Reshaping a minibinder against a DUF4154 protein

An arginine sits on a helix of this DUF4154 domain-containing protein from Pseudodesulfovibrio, its positive charge flanked by tyrosines, a leucine and a lysine. That helix and a nearby strand formed much of the site for a 63-residue minibinder. All structures and outcomes here are model predictions, and experiments might show otherwise.

Target: MGMLRPLLLAFLAWAVLCPARPAPAEDRLTATPDQLRALYVQRLVKYVAWPDGAGPAPGEPFIVAATDPARLRPYFPATDQGAGPHFRLVRWPADCDVLVLAGASRREAAAILKRVADKPVLTITQDPDGPALGAVVNFYMRGGRLKLEVGLGAARRAGLSVSSRLLQLARVHGGGPRE

Starting binder: QEYEFPFSSRTKKIFDFVFDIFAASGGNGEFYFSKEDEKEFKKRFKNPEAEKFLLYLLAQFRQ

Structure prediction before any mutation:
């Protein structure tokens, strides 16, 4: 009887005197822009169709060329894993199905986009003027969030078909002039 | 502080799950992450970190 009272008081005193629990929501897990871009690239190919004779053959990986492949490397498996599609990340210049221009200057990106404009390559930029540069896909920031933009004119010039389902996630840059 | 989600096959599967739902939505241009989608998510991904990444992606895609 008397022994339980001291233990109960010590428990209550300890609970009252304990510092406030750390705020569990102050640490937040997030996806960085590089991680998000890599995740986007790897899923976008489901919603884009290459013309006959272009894109990977069945069972073959998509060739993803990048101007700065080191930024994407942590998010692209070195070997094929699980069900497809699979990817092989290479340094630009190279023949490719997908071209990621992150890290290129605007002038460099514009020159590259001009060179590949009529080739069946899914071109991807991250630039405020990306659609005007002729990219098929552009990543932009709005309200601290990474957003997707599609240039329909650029897609037509490349012979790529973009699913209407992808377009629902994206800001659509018009059909392009003369196109 | 913000920390990067560990990159894994689970992280990619969660992203693909959410991405496909938003891509498939909206005959009238409207889309939602429905209660049915939430049930399917919880069935597939029974993990507190998966739920945190889901909530991040929903905020990311909605605005």
């Amino acid at each position: 009887m008397g022994m339980l009272r001291p233990l109960l008081l010590a428990f209550l005193a300890w609970a009252v005197l304990c510092p406030a629990r750390p705020a569990p929501a102050e640490d937040r897990l997030t996806a960085t822009p590089d991680q998000l871009r890599a995740l986007y690239v790897q899923r976008l190919v489901k919603y884009v169709a290459w013309p006959d004779g272009a894109g990977p053959a069945p069972g073959e990986p998509f060739i993803v060329a990048a101007t700065d492949p080191a930024r994407l490397r942590p998010y692209f498996p070195a070997t094929d894993q699980g069900a497809g599609p699979h990817f092989r990340l290479v340094r630009w210049p190279a023949d490719c199905d997908v071209l990621v221009l992150a890290g290129a200057s605007r002038r460099e990106a514009a020159a590259i986009l001009k060179r590949v404009a009529d080739k069946p390559v899914l071109t991807i930029t991250q630039d405020p003027d990306g659609p005007a540069l002729g990219a098929v896909v552009n990543f932009y920031m709005r309200g601290g969030r990474l957003k997707l933009e599609v240039g329909l004119g650029a897609a037509r010039r490349a012979g790529l078909s973009v699913s209407s389902r992808l377009l629902q996630l994206a800001r659509v840059h018009g059909g392009g002039p003369r196109e | 502080q913000e920390y990067e989600f560990p990159f894994s096959s689970r992280t990619k599967k969660i992203f693909d799950f959410v991405f496909d739902i938003f891509a498939a939505s909206g005959g009238n241009g409207e889309f939602y992450f429905s209660k049915e989608d939430e049930k399917e998510f919880k069935k597939r991904f029974k993990n507190p970190e998966a739920e945190k990444f889901l909530l991040y992606l929903l905020a990311q895609f909605r605005q």

The binder's opening strand paired with the target's Arg28 and Thr30. Its first helix lay across that arginine, Arg43, and its third reached from the target's Ala31 to Arg145.

The first mutant, bearing Lys12 to Ile and Asp16 to Asn, was predicted to stick better than the starting binder. On the first helix, Lys12 had sat near the like charge of the target's Arg43, whereas Ile12 nestled against the target's Leu39 and Pro77. Asn16 still touched Arg43 but gave up the salt bridge. Relieving repulsion may have helped, though neither mutation was tested alone. This became the best design so far.

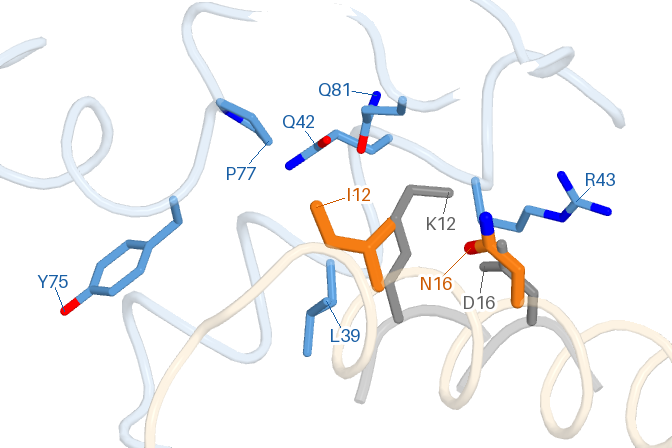
Lys12 to Ile and Asp16 to Asn near the target's Leu39, Arg43 and Pro77, with old side chains gray, new ones orange and target residues blue. Only one of the repeated predictions is pictured each time, with dashes for its possible hydrogen bonds; the description keeps to bonds found in a majority of the models.

Phe53 to Ile with Gln63 to Phe rendered the binder no more or less sticky in the model. Position 53, on the third helix, only grazed the target either way, and the terminal Phe63 traded contact with the target's Arg145 for a brush with Lys147. Neither was kept.

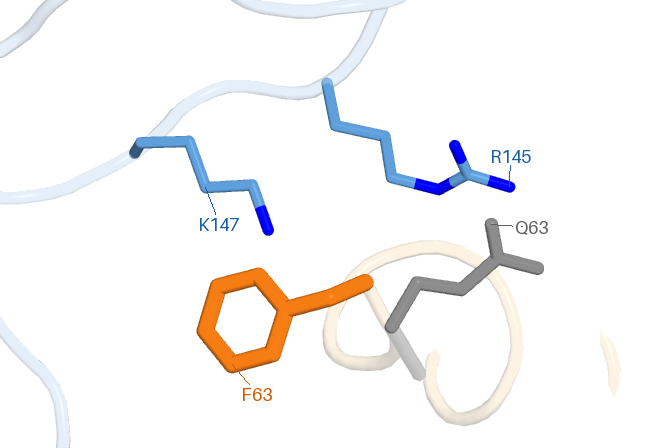
Gln63 to Phe beside the target's Arg145 and Lys147.

With Glu4 to Tyr and Gln60 to Ser, predicted binding appeared greatly diminished. The strand's Tyr4 lost glutamate's hydrogen bond to the target's Gln35. On the third helix, Gln60 had touched the target's Leu36 and Arg145 and bonded to the Leu146 backbone; the shorter serine made just a backbone hydrogen bond to Lys147. Either loss could have mattered.

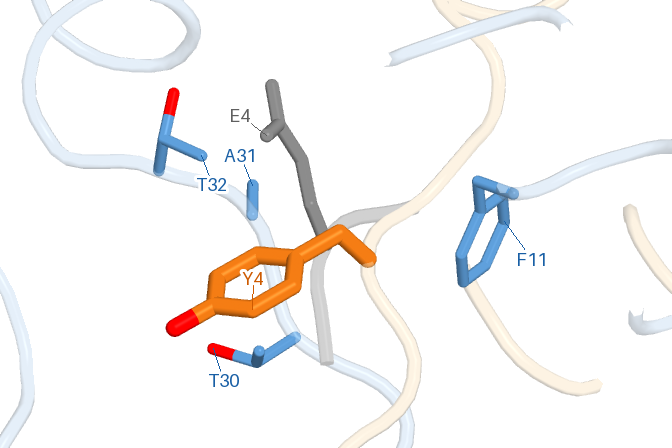
Glu4 to Tyr near the target's Thr30, Ala31 and Thr32, with the old binder laid onto the new pose.

Tyr56 to Arg and Gln60 to Arg left a far weaker predicted binder, which the model could not place reliably. Tyr56 had rested on the target's Thr30 and Ala31, and Gln60 beside its Arg145. Added positive charge probably suited neither that uncharged patch nor the neighboring arginine.

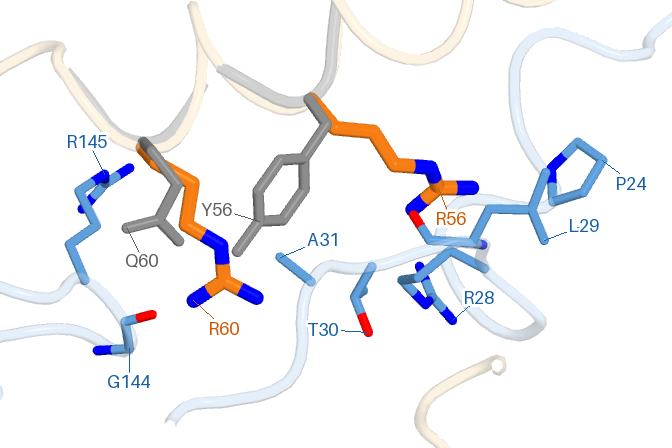
Tyr56 to Arg and Gln60 to Arg near the target's Thr30, Ala31 and Arg145, laid onto the earlier design's pose.

Introduced together, Glu2 to Thr and Phe19 to Glu were a large setback for predicted binding, with no trustworthy pose. Glu2 had hardly touched the target, but Phe19, on the first helix, had lain among the target's Tyr40, Arg43, Tyr47 and Leu169. Putting a charge in place of that enclosed ring was the likelier cause.

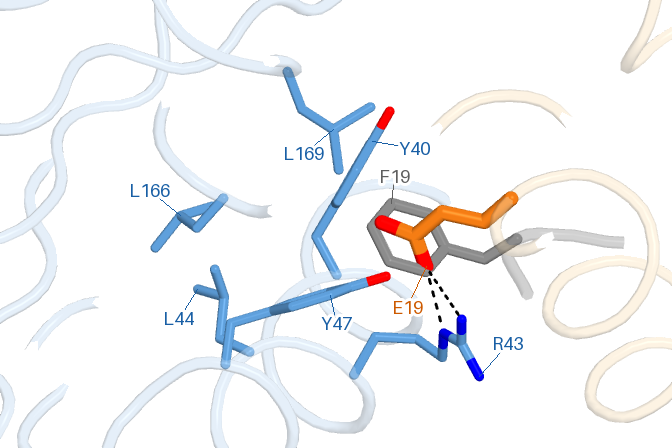
Phe19 to Glu among the target's Tyr40, Arg43, Tyr47 and Leu169.

The binder bearing Ile12 to Lys and Ile14 to Val was expected to stick about as well as the best design so far. Position 14 made no steady target contact. The restored lysine now reached the target's Gln42 and Asp80, gaining a hydrogen bond and a salt bridge that may have offset losing Pro77. Ile12 stayed, though it seemed dispensable.

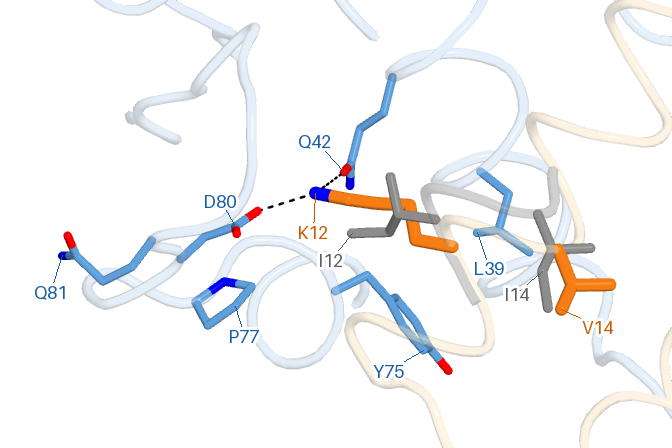
Ile12 to Lys and Ile14 to Val, with the target's Leu39, Gln42, Pro77 and Asp80.

Phe7 to Tyr with Asp20 to Tyr made the modelled binder far less sticky, and its placement became uncertain. The loop residue Phe7 had fitted against the target's Gln35, Leu39 and Tyr75, where a hydroxyl might be unwelcome. On the first helix, Asp20 had formed salt bridges with the target's Arg43 and Lys46 and a hydrogen bond with Tyr47. Tyrosine cannot supply that charge.

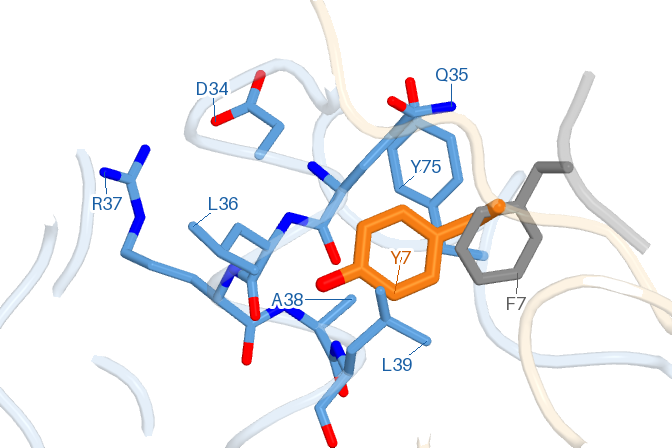
Phe7 to Tyr near the target's Gln35, Leu39 and Tyr75, laid onto the earlier design's pose.

In the presence of Tyr3 to Lys and Ile12 to Lys, computed binding appeared unaffected. Lys3 kept the strand's backbone bonds to the target's Arg28 and Thr30 and added a salt bridge to its Asp27, while Lys12 again found the target's Asp80. Exposed salt bridges often gain little over contact with water, and neither mutation was kept.

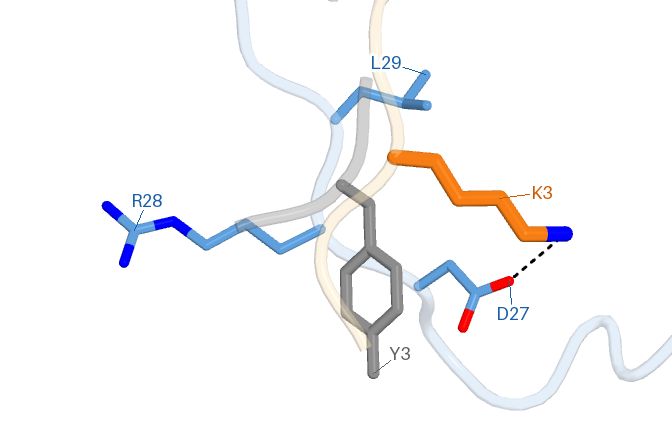
Tyr3 to Lys beside the target's Asp27, Arg28 and Leu29.

Asp20 to Glu and Gly27 to Gln left the binder much weaker by prediction. Glu20 retained the bonds to the target's Arg43, Lys46 and Tyr47, and loop position 27 still only skimmed the target's Gln168. These contacts did not explain the drop, although the binder's Glu4 and Ile12 lost contacts elsewhere. The longer acid or the loss of a flexible glycine may have strained the fit.

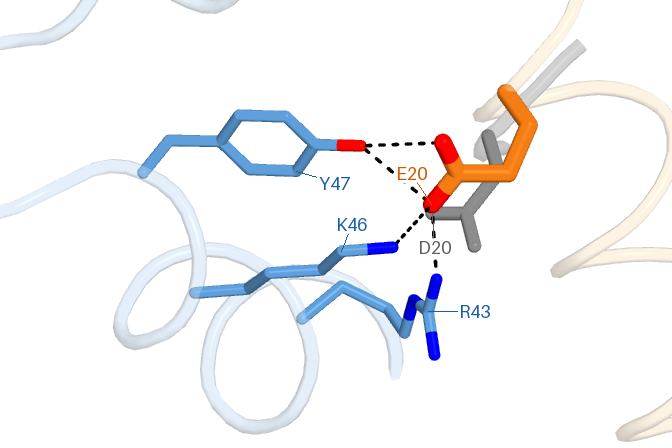
Asp20 to Glu facing the target's Arg43, Lys46 and Tyr47.

Phe19 to Met plus Ala23 to Met was a major setback for modelled binding. Met19 lost the ring's contacts with the target's Tyr47 and Leu169. One helical turn along, Met23 spread from the target's Tyr47 to Arg165, Leu166 and Leu169, and the whole binder shifted. Extra bulk there apparently could not replace the ring.

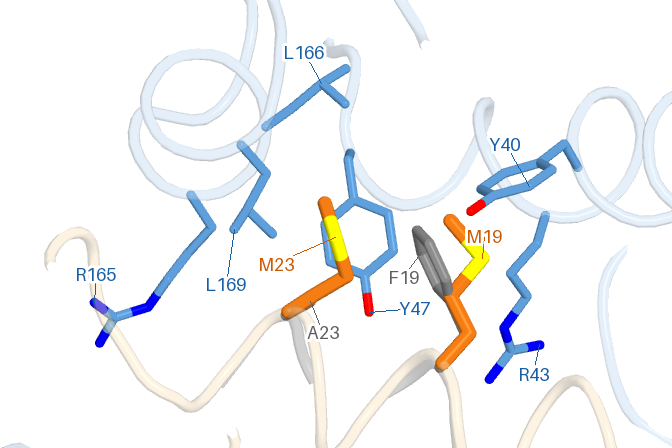
Phe19 to Met and Ala23 to Met near the target's Tyr40, Tyr47 and Leu169, with the old binder laid onto the new pose.

The mutant carrying Asp20 to Tyr and Gly27 to Pro was predicted to stick far worse, with no dependable pose. It again removed the acid facing the target's Arg43 and Lys46, but proline could also have distorted the binder's loop, so the blame remained unresolved.

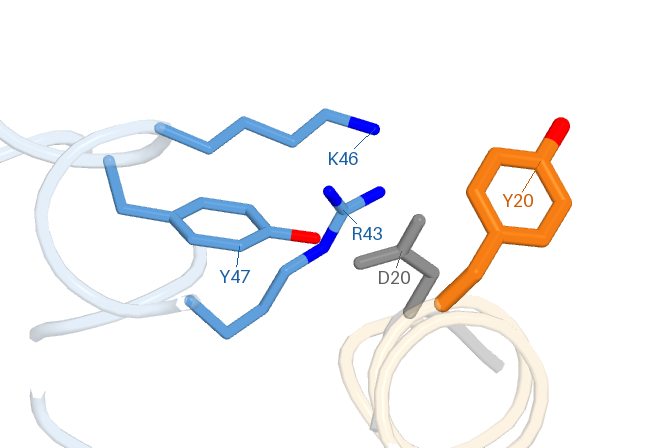
Asp20 to Tyr near the target's Arg43, Lys46 and Tyr47, laid onto the earlier design's pose.

Gln1 to Thr with Tyr56 to Phe left the binder's computed stickiness about the same. Thr1 made a backbone bond to the target's Arg28. Phe56 kept the target's Thr30 and Ala31 and added Leu36, suggesting that the hydroxyl was unnecessary. Neither mutation was carried forward.

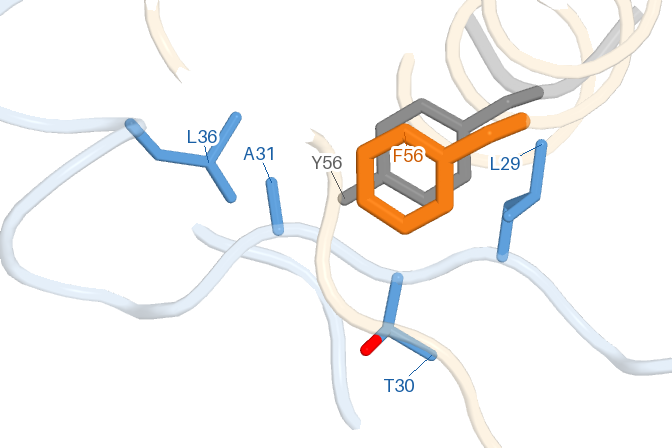
Tyr56 to Phe near the target's Thr30, Ala31 and Leu36.

With Ala24 to Glu alone, predicted binding appeared diminished. This first-helix alanine had just brushed the target's Arg165, whereas glutamate gained a salt bridge to Lys46 and a hydrogen bond to Tyr47. Both already partnered the binder's Asp20, so a second acid may have competed with it.

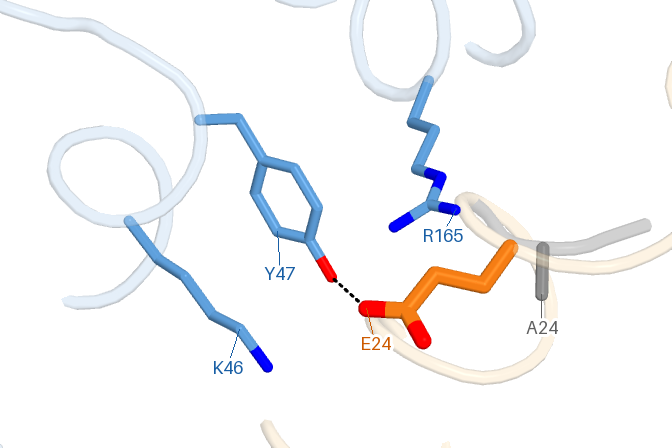
Ala24 to Glu near the target's Lys46, Tyr47 and Arg165.

Tyr56 to Leu produced a stronger binder in the model. Leucine preserved the contacts with the target's Thr30 and Ala31 and also reached Leu29, while the binder's Phe5 gained contacts with the target's Ala31, Gln35 and Leu39. A compact, branched side chain probably let this corner close more snugly than either ring had. This became the best design so far.

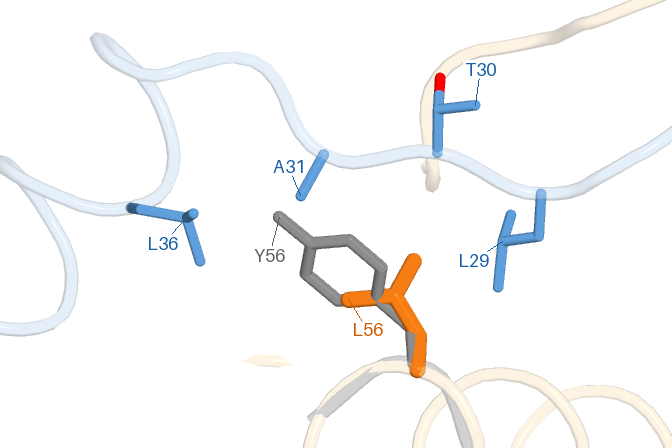
Tyr56 to Leu against the target's Leu29, Thr30 and Ala31.

Introduced into that design, Phe5 to Leu and Gln60 to His were a predicted improvement. Leu5, just past the strand, lost the target's Leu39 but held Leu29, Ala31, Gln35 and its backbone bonds. His60 stayed against the target's Leu146 and exchanged a hydrogen bond to that backbone for one to Tyr40. Their contributions could not be separated, and both joined the best design so far.

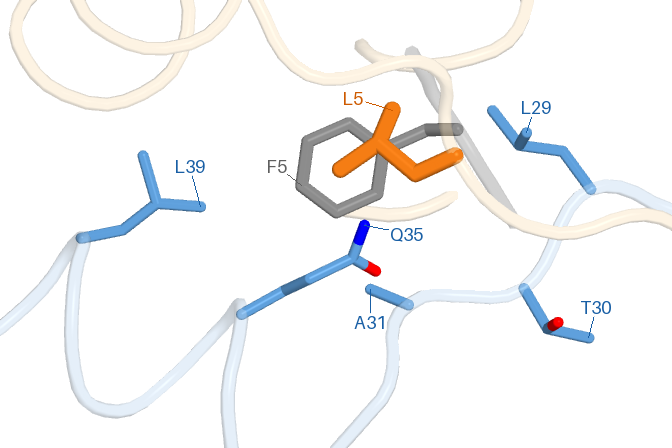
Phe5 to Leu among the target's Leu29, Ala31, Gln35 and Leu39.

The binder bearing Tyr3 to Arg was expected to stick about as well as the best design so far. Like lysine earlier, arginine formed a salt bridge with the target's Asp27 and preserved the strand pairing, which seemed to matter more than the side chain. Tyr3 stayed.

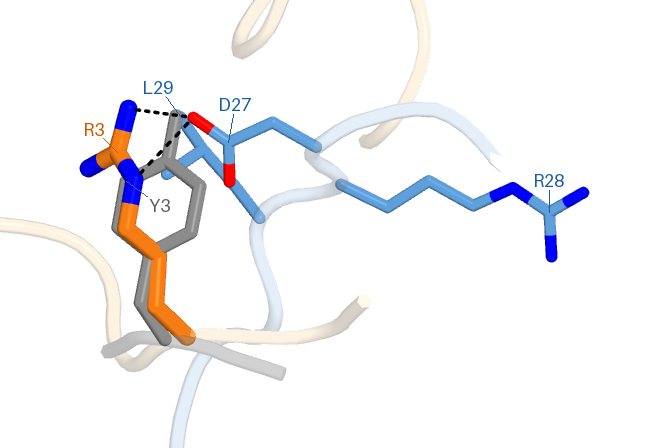
Tyr3 to Arg beside the target's Asp27, Arg28 and Leu29.

Ala23 to Val with Gln63 to Asp rendered the binder neither more nor less sticky by prediction. Val23 added the target's Arg165 and Leu166 to alanine's Tyr47 and Leu169, but the binder's Phe19 lost Leu169, and Asp63 drifted from the target's Arg145 and Lys147. Gains and losses may have cancelled, and neither mutation was kept.

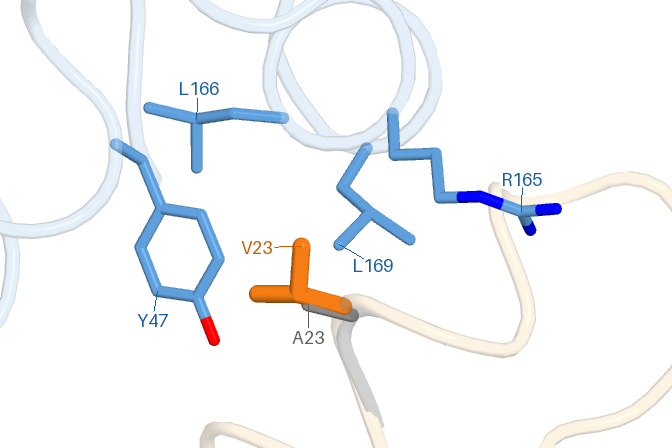
Ala23 to Val near the target's Tyr47, Arg165, Leu166 and Leu169.

The overall best design combined Phe5 to Leu, Lys12 to Ile, Asp16 to Asn, Tyr56 to Leu and Gln60 to His. It was predicted to bind far better than the starting binder, with a confidently modelled interface.

Final binder: QEYELPFSSRTIKIFNFVFDIFAASGGNGEFYFSKEDEKEFKKRFKNPEAEKFLLLLLAHFRQ

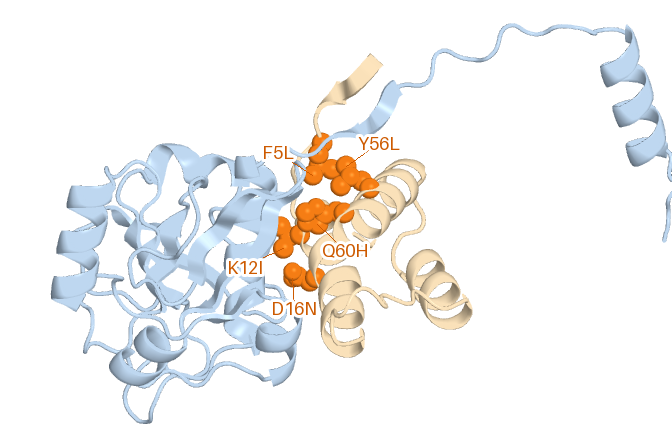
The final complex, with the target pale blue, the binder pale orange and side chains that differ from the start as orange spheres.

For this target, the predictions favor a binder strand paired with Arg28 and Thr30, with freedom in the side chain at binder position 3. They favor hydrophobic binder residues at 5, 7 and 15 around the target's Leu29 and Leu39, and a compact leucine at 56. The binder's first helix did best with Phe19 between the target's Tyr40 and Tyr47, Asp20 facing its Arg43 and Lys46, and a small residue at 23. Isoleucine or lysine served at binder position 12 alongside Asn16, and histidine at 60 offered a bond to the target's Tyr40.

The predictions argue against a second acid at binder position 24. Less certainly, since these mutations came in pairs, they discourage replacing Glu4, Phe7, Phe19, Asp20 or Gly27, placing arginine at 56 or 60, and shortening position 60 to serine.